# A nanobody against an anti-sigma factor antagonist

The starting design is a 115-residue nanobody whose three binding loops rest across strands and a neighbouring helix of its target, an anti-sigma factor antagonist from Planctomycetota.

Target sequence: MQKRRVKMAGLKIRMKKLGDGAVLLVVSGYLDAHTFEEMEKVMERLFDANIYKIIVDMSQLSYISSAGAGVFISKVGQATENGGNIVFLRPSEPVMEVFDLLGLTQIFPIVYSEKEALAQFGLAP

Starting nanobody: QLQLVESGGGLVQAGGSMRLSCAASRSDNIIGTGWHRQAPGKQRELVAKIGIVNIYYADSVKGRFTISRDNTKNTVYLQMNSLKVEDTAVYYCAAEDFFRPDPYWGQGTQVTVSS

Modelled complex:
């Protein structure tokens, strides 16, 4: 019996400092029921470090499910209560279709340039 | 993989000043960078750390040492003023990766304060 499993598509997250307590998360791959806990842990660690100004660069994110989107819905309240926000940068057309279906465009700022993303927090490029 | 290159150590007279530099090969995922020191026969101790939000100084160096960061050069500096013989140690740069439990360490640079 063949026991070798095909490796599941994963999630890759990189973090960049933006100044003034803001960070950029560069997210690539798949954010779904198999990977959402990775994103959840990242958000929790940022909050533990008192980082509440978060830009999520989605330009390399291939797919998001309702479980993946749910992470951001569950965390945005804590960010805004502490003077921050979660801003989405450059979601692809497939990701935007999921956002539209789930109503996230009414909850989160969605921008298509780094300048616009920084402006959400009063930061200059 | 992260490479840290310390520079700026050497010999200085008590009361003098010295600046240490720690250049990192990347900035991605680095949430904090700090300096530790180890004197002969002593345990390594944290001297100063600069995070995204907060800066820390050990009580023994407060008011004499200043940590700063230049993000355009991926470099963290430790300005050491009013140096004492007790500051003699090997100084190590350490960088905390957000996604790793253990920090990355530089090779260390010797600081010797003579009376």
């Amino acid at each position: 019996m063949q026991k070798r499993r095909v490796k599941m598509a994963g999630l890759k997250i990189r973090m960049k400092k933006l100044g003034d307590g803001a960070v950029l998360l560069v997210v690539s791959g798949y954010l779904d029921a198999h990977t959402f806990e990775e994103m959840e842990k990242v958000m929790e660690r940022l909050f533990d470090a008192n980082i509440y100004k978060i830009i999520v660069d989605m330009s390399q994110l291939s797919y998001i499910s309702s479980a993946g989107a749910g992470v951001f819905i569950s965390k945005v309240g804590q960010a805004t209560e502490n003077g921050g926000n979660i801003v989405f940068l450059r979601p692809s057309e497939p990701v935007m279709e999921v956002f539209d279906l789930l109503g996230l465009t009414q909850i989160f700022p969605i921008v298509y340039s780094e300048k616009e993303a920084l402006a959400q927090f009063g930061l200059a490029p | 993989q992260l490479q840290l290159v310390e520079s700026g150590g050497g010999l200085v007279q008590a009361g003098g000043s010295m600046r240490l530099s720690c250049a990192a090969s990347r900035s991605d995922n680095i949430i904090g960078t700090g300096w530790h020191r180890q004197a002969p026969g002593k345990q390594r101790e944290l001297v100063a750390k600069i995070g995204i939000v907060n800066i820390y100084y050990a009580d023994s160096v407060k008011g004499r040492f200043t940590i700063s960061r230049d993000n355009t050069k991926n470099t963290v500096y430790l300005q050491m003023n009013s140096l004492k013989v007790e500051d003699t140690a090997v100084y190590y740069c350490a960088a905390e990766d957000f996604f790793r439990p253990d920090p990355y360490w530089g090779q260390g640079t010797q600081v010797t304060v003579s009376s």

Numbering is sequential along each chain, without an antibody scheme. In CDR1, Asn29 hydrogen-bonds to the backbone of target Met15. In CDR2, Ile52 covers a patch that includes target Met15, Val23 and Ile51, while CDR3's Phe98 lies against the target helix at Val42, Arg45 and Leu46.

Nothing here is measured in a lab: structures are predicted, and each effect is judged from the computed interface. Each variant is compared with the parent sequence, the best design up to that point.

## The loops around target Met15

What happens with leucine in place of Ile31, which touches target Met15, and glycine in place of Phe99, which touches target Ile13 and Val42? The variant is a better predicted binder and becomes the parent sequence. Leu31 keeps its partner, Gly99 only grazes target Arg45, and Phe98 shifts its packing from target Arg45 to Ile13. Removing one ring may let its neighbour settle, though either mutation could be responsible.

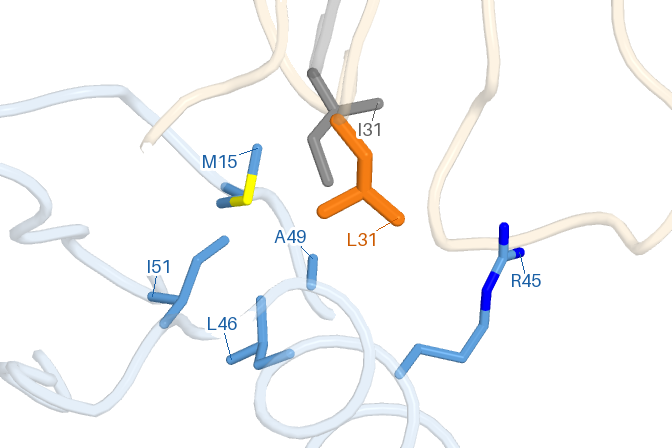
Leucine (orange) in place of Ile31 (gray), with target residues in blue, including Met15 and Leu46. In every panel, a dashed line is a polar contact in that particular model; only those that persist from model to model count as bonds in the text.

How about glutamine in place of Asn29 and valine in place of Leu31, both in contact with target Met15? This is a far poorer predicted binder, with no reliable placement on the target. A longer amide may misalign the hydrogen bonds, and valine may lack reach.

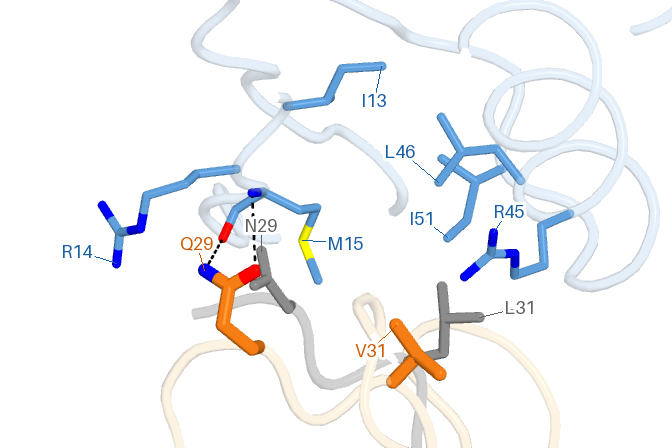
Glutamine in place of Asn29 and valine in place of Leu31, near target Arg14 and Met15.

What about methionine in place of Asn29, the partner of target Met15, with glutamate in place of Asp97, whose backbone bonds to target Arg45? A much poorer predicted binder results, and its position is uncertain. Methionine lacks asparagine's hydrogen-bonding amide, which may contribute.

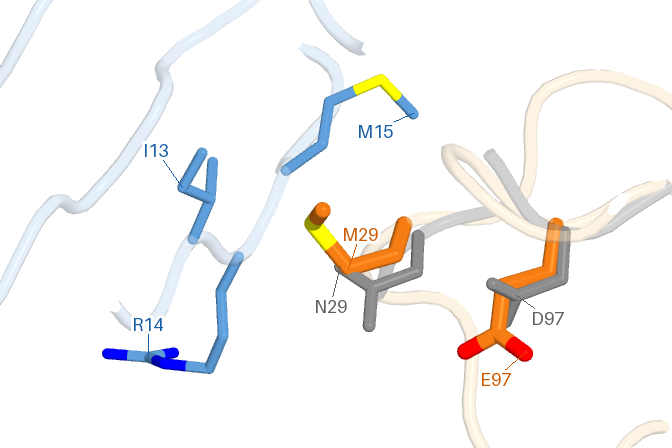
Methionine in place of Asn29 and glutamate in place of Asp97, overlaid on the parent pose by target Ile13, Arg14 and Met15.

## Target Lys17 and the helix

The backbones of Ser27 and Arg100 hydrogen-bond to target Lys17 and Arg45, respectively. What does glutamine in place of each do? Predicted binding is about the same, and the parent sequence stays. Both bonds persist, plausibly because neither uses the binder's side chain.

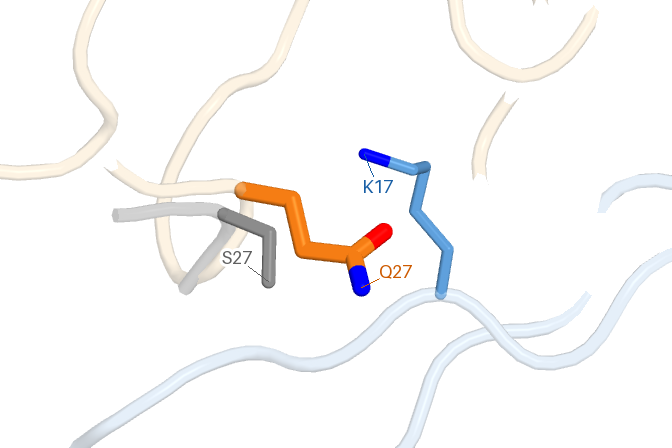
Glutamine in place of Ser27, beside target Lys17.

And glutamine in place of Ser27, by target Lys17, with leucine in place of Phe98, which now touches target Ile13, Arg14, Met15 and Val42? The pair makes a far better predicted binder, and both mutations carry forward. Both backbone bonds remain, Leu98 rests on target Val42, and Asp28 gains contact with target Arg14. A smaller hydrophobe may leave CDR1 more room, although leucine is not tested alone.

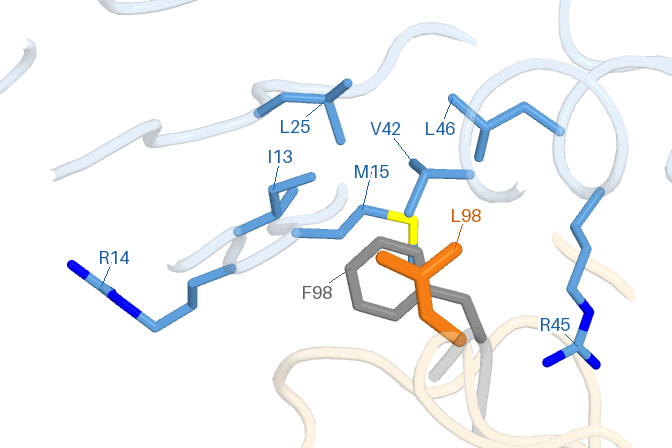
Leucine in place of Phe98, among target Met15, Val42, Arg45 and Leu46.

What follows from proline in place of Ile30, which brushes target Met15 and Lys17, and isoleucine in place of Arg100, backbone-bonded to target Arg45? The variant is a far poorer predicted binder, without a convincing pose. Both replacements restrict the backbone and could distort their loops.

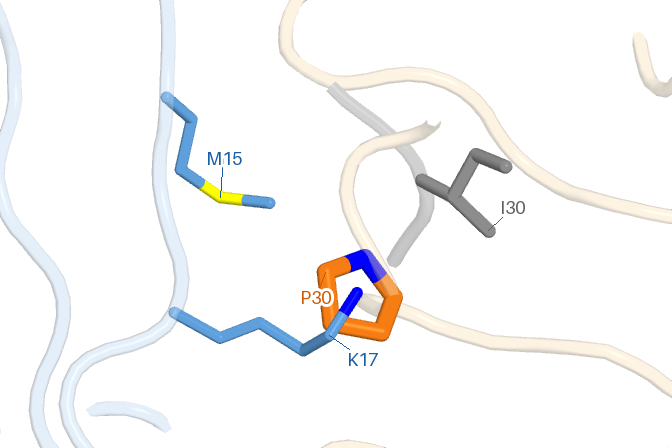
Proline in place of Ile30, overlaid on the parent pose by target Met15 and Lys17.

Asp28 forms a salt bridge with target Arg14, and Leu98 touches target Val42. What of tyrosine in place of Asp28 and glutamate in place of Leu98? Predicted binding falls sharply, and no dependable complex emerges. Losing a charge pair and pushing a charge against a hydrophobic surface could each be costly.

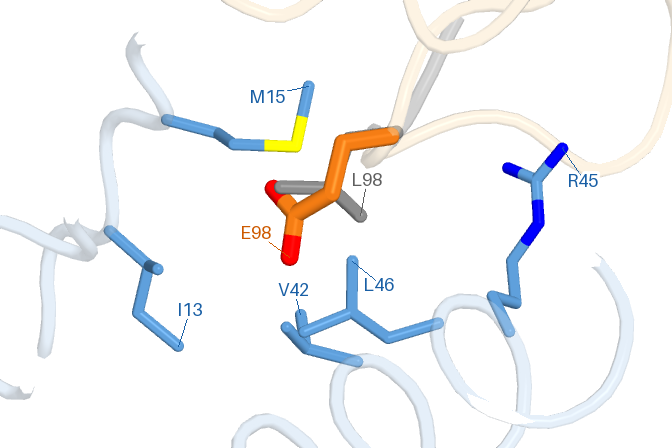
Glutamate in place of Leu98, overlaid on the parent pose by target Val42 and Leu46.

How does the design respond to tyrosine in place of Asn29, bonded to target Met15, and isoleucine in place of Thr33, which has no consistent contact? It becomes a much poorer predicted binder with no settled position. The ring may be too bulky for close backbone pairing.

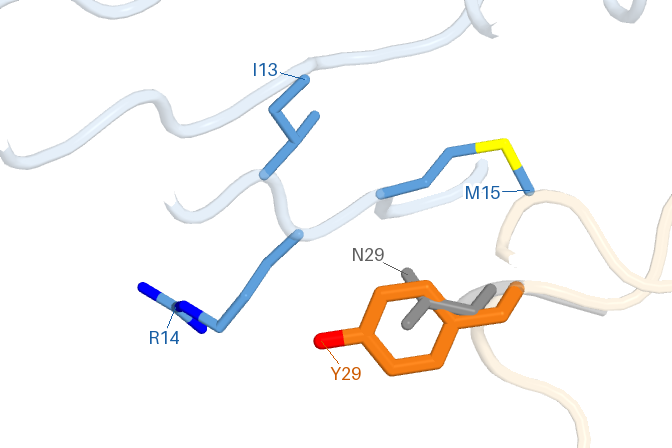
Tyrosine in place of Asn29, near target Ile13, Arg14 and Met15.

## The CDR2 patch and its neighbours

Ile52 touches target Met15, Lys17, Gly21, Val23 and Ile51. What comes of tryptophan in place of Ile52, plus aspartate in place of Gln27, backbone-bonded to target Lys17? The result is a far poorer predicted binder that cannot be placed reliably. Tryptophan may overfill the patch.

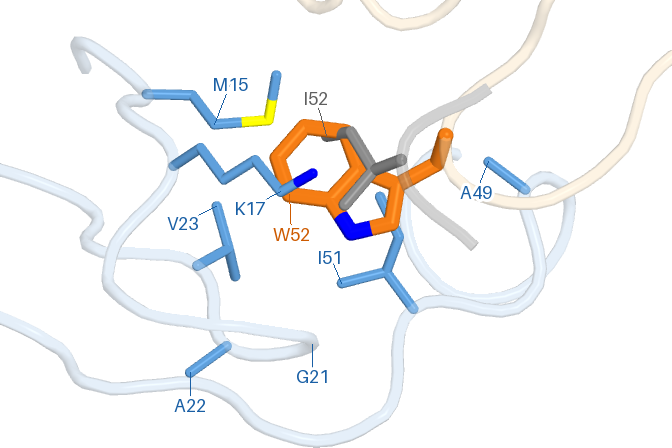
Tryptophan in place of Ile52, among target Met15, Lys17, Val23 and Ile51.

What about leucine in place of Ile52 on that patch, with threonine in place of Ile30, which skims target Met15 and Lys17? This too is a far poorer predicted binder. Thr30's backbone bonds to target Lys17, but Leu52 misses target Gly21 and Val23, and Asp28 loses its salt bridge. Side-chain branching may matter here.

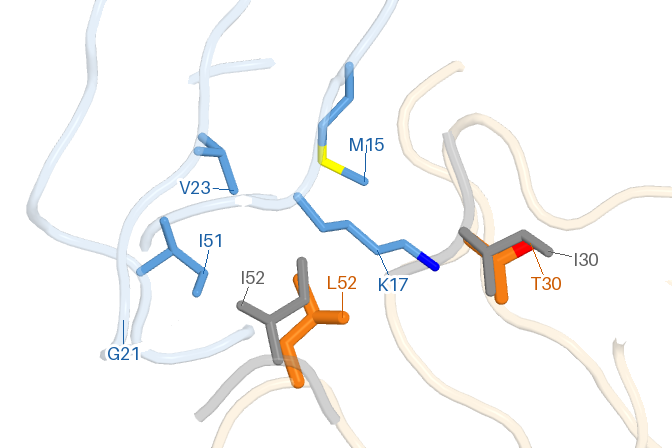
Leucine in place of Ile52 and threonine in place of Ile30, near target Lys17, Gly21 and Val23.

Val53 lies against target Asn50 and Ile51, and Asn54 just reaches the former. How do isoleucine in place of Val53 and serine in place of Asn54 fare? They give a poorer predicted binder. Ile53 gains target Gly21, Ser54 makes no lasting contact, and Ile52 loses target Gly21 and Val23, perhaps displaced by its larger neighbour.

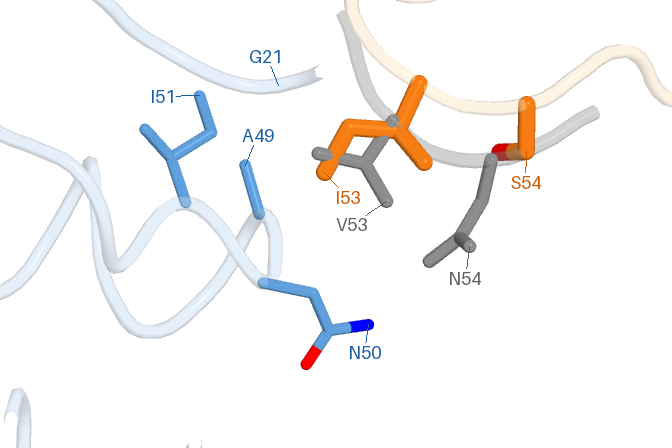
Isoleucine in place of Val53 and serine in place of Asn54, near target Gly21, Asn50 and Ile51.

What happens with glutamate in place of Asp28, paired with target Arg14, and tyrosine in place of Leu98, on target Val42? Predicted binding is much poorer, and the pose is unresolved. The charge is preserved, so added length or bulk may be to blame.

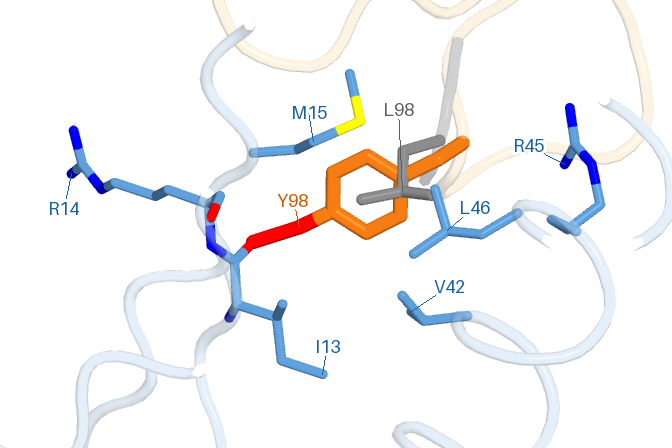
Tyrosine in place of Leu98, among target Met15, Val42 and Arg45.

And leucine in place of Ile52, on the patch around target Val23, with aspartate in place of Tyr56, which has no regular partner? The variant is a poorer predicted binder. Leu52 retains only target Lys17 and Ile51, and framework Arg69 sits near the like charge of target Lys17. Leucine again seems to fit less fully.

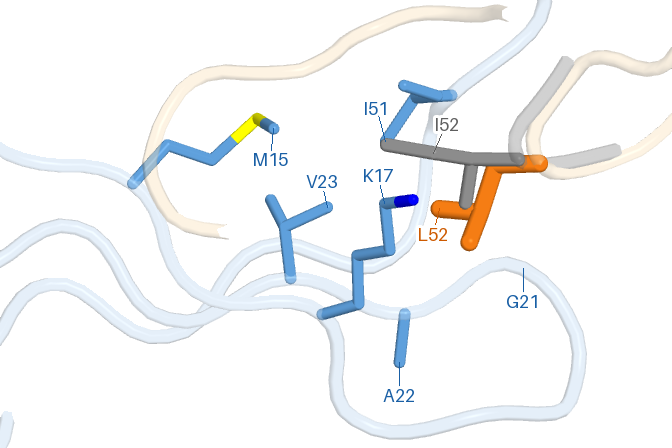
Leucine in place of Ile52, near target Lys17, Val23 and Ile51.

## Across the strands and helix

What does aspartate do in place of both Leu31, which touches target Met15 and Arg45, and Gly99, which grazes that arginine? It yields a poorer predicted binder in a different pose. Asp31 now touches target Ser65 and hydrogen-bonds to target Ser66, while Asp99 finds no stable partner. The original, largely hydrophobic site may disfavor the added charge.

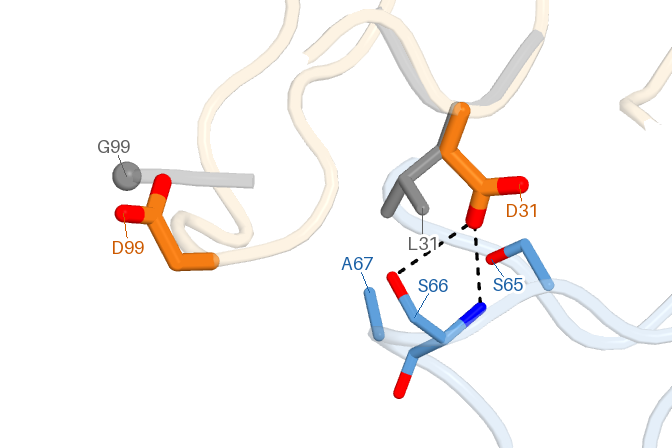
Aspartate in place of Leu31 and Gly99, with the parent overlaid on the new pose by target Ser65, Ser66 and Ala67.

How about glutamine in place of Asn29, bonded to target Met15, and alanine in place of Gly99, at the edge of target Arg45? Predicted binding is poorer. Ala99 adds no contact, and Gln29 keeps a hydrogen bond to target Met15 but loses the backbone-to-backbone one. Its extra carbon may hold the chains apart.

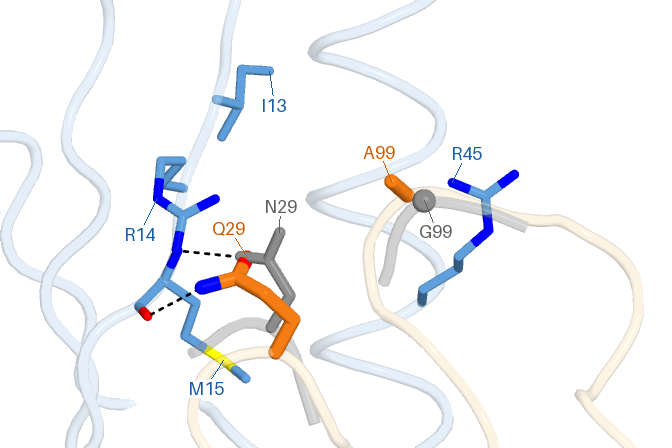
Glutamine in place of Asn29 and alanine in place of Gly99, near target Met15 and Arg45.

What of tryptophan in place of Leu31, against target Met15 and Arg45, and asparagine in place of Val53, against target Asn50 and Ile51? Together they make a far poorer predicted binder with no trustworthy pose. Crowding at the first site or lost hydrophobic contact at the second could explain it.

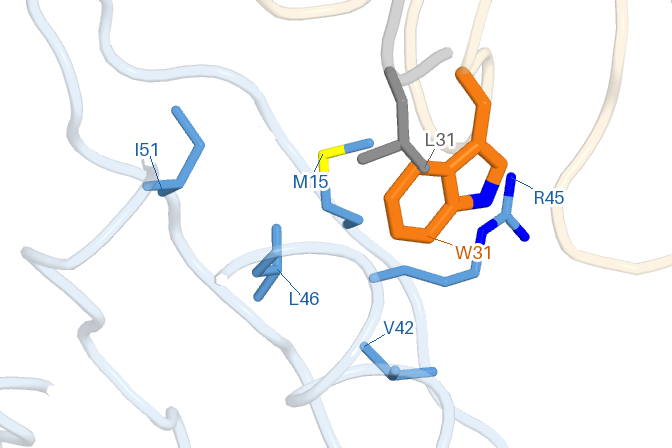
Tryptophan in place of Leu31, among target Met15, Arg45 and Leu46.

Asp28 touches target Arg14 and Lys16, while Arg100's backbone bonds to target Arg45. What follows from glutamate in place of Asp28 and histidine in place of Arg100? This is a poorer predicted binder. The salt bridge and backbone bond survive, but Glu28 loses target Lys16, suggesting that length matters alongside charge.

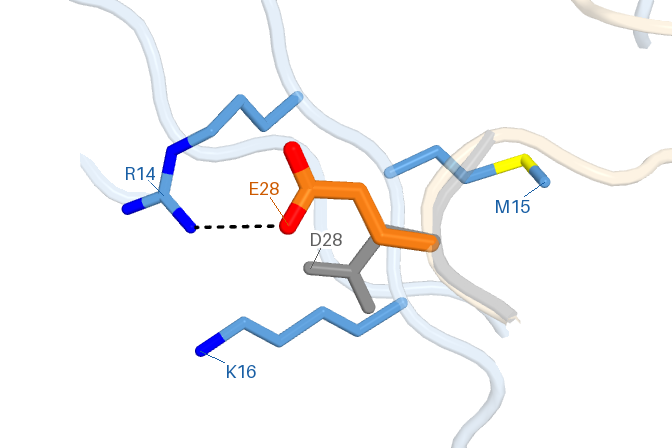
Glutamate in place of Asp28, beside target Arg14, Met15 and Lys16.

And threonine in place of Asp28, the partner of target Arg14, with glutamine in place of Val53, on target Asn50 and Ile51? Predicted binding drops steeply, leaving no clear placement. Threonine cannot form the salt bridge, which may be part of the cause.

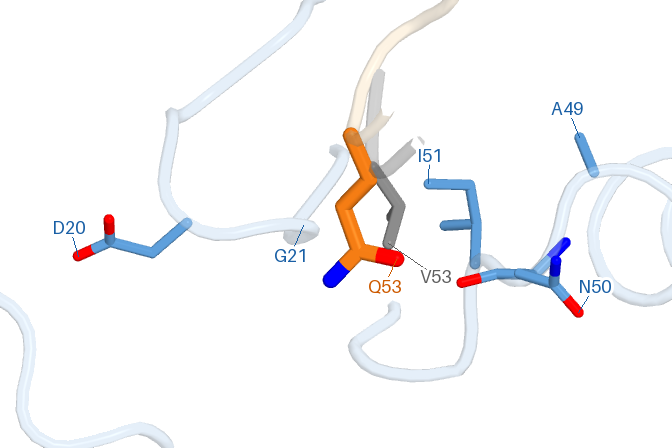
Glutamine in place of Val53, near target Gly21, Asn50 and Ile51.

What comes of isoleucine in place of Leu98, on target Val42, and asparagine in place of Gly99, which brushes target Arg45? The variant is a better predicted binder, and both mutations are kept. Ile98 reaches target Met15, Val42 and Leu46, and Asn99 hydrogen-bonds to the backbone of target Ile13. These gains apparently outweigh losing Gln27's backbone bond and some CDR2 packing, and bringing Arg69 near target Lys17.

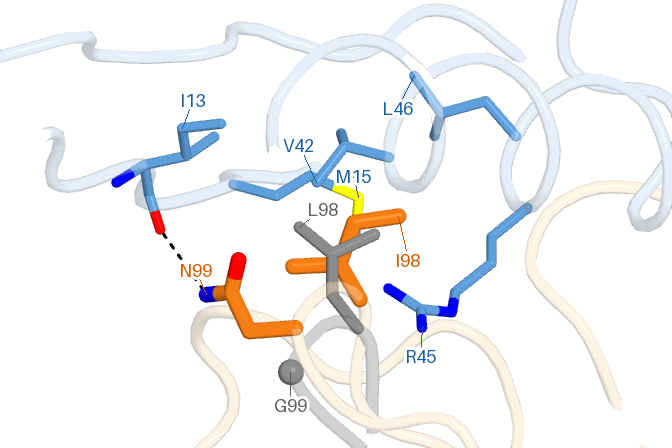
Isoleucine in place of Leu98 and asparagine in place of Gly99, near target Ile13, Met15, Val42 and Leu46.

## The whole interface

That variant is the best overall, and a far better predicted binder than the start. It carries Gln27, Leu31, Ile98 and Asn99, and its interface is modelled with confidence.

Final nanobody: QLQLVESGGGLVQAGGSMRLSCAASRQDNILGTGWHRQAPGKQRELVAKIGIVNIYYADSVKGRFTISRDNTKNTVYLQMNSLKVEDTAVYYCAAEDINRPDPYWGQGTQVTVSS

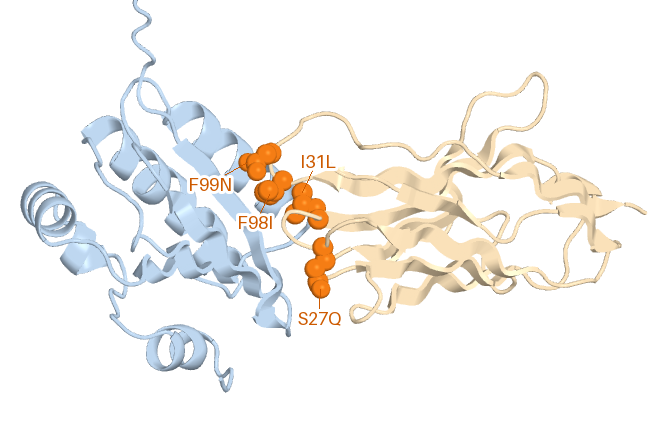
The final complex, with the target pale blue, the binder pale orange and side chains that differ from the start as orange spheres.

Because the mutations come in pairs, preferences at single positions are inferences. Along the target strand, the predictions favor short polar side chains: Asp28 to pair with target Arg14, and Asn29 to bond to the backbone of target Met15. Around that methionine they favor medium-sized aliphatic residues, namely Leu31, Ile52 and Ile98, with a compact Val53 against target Asn50. Asn99 offers a further hydrogen bond, while binder positions 27 and 100 make their contacts through the backbone and appear more tolerant.

The predictions argue against aromatic rings at binder positions 28, 29, 31, 52 and 98, negative charge at 31 or 98, and proline at 30. Even conservative swaps deserve caution, since every variant with glutamate at 28, glutamine at 29 or leucine at 52 is a poorer predicted binder.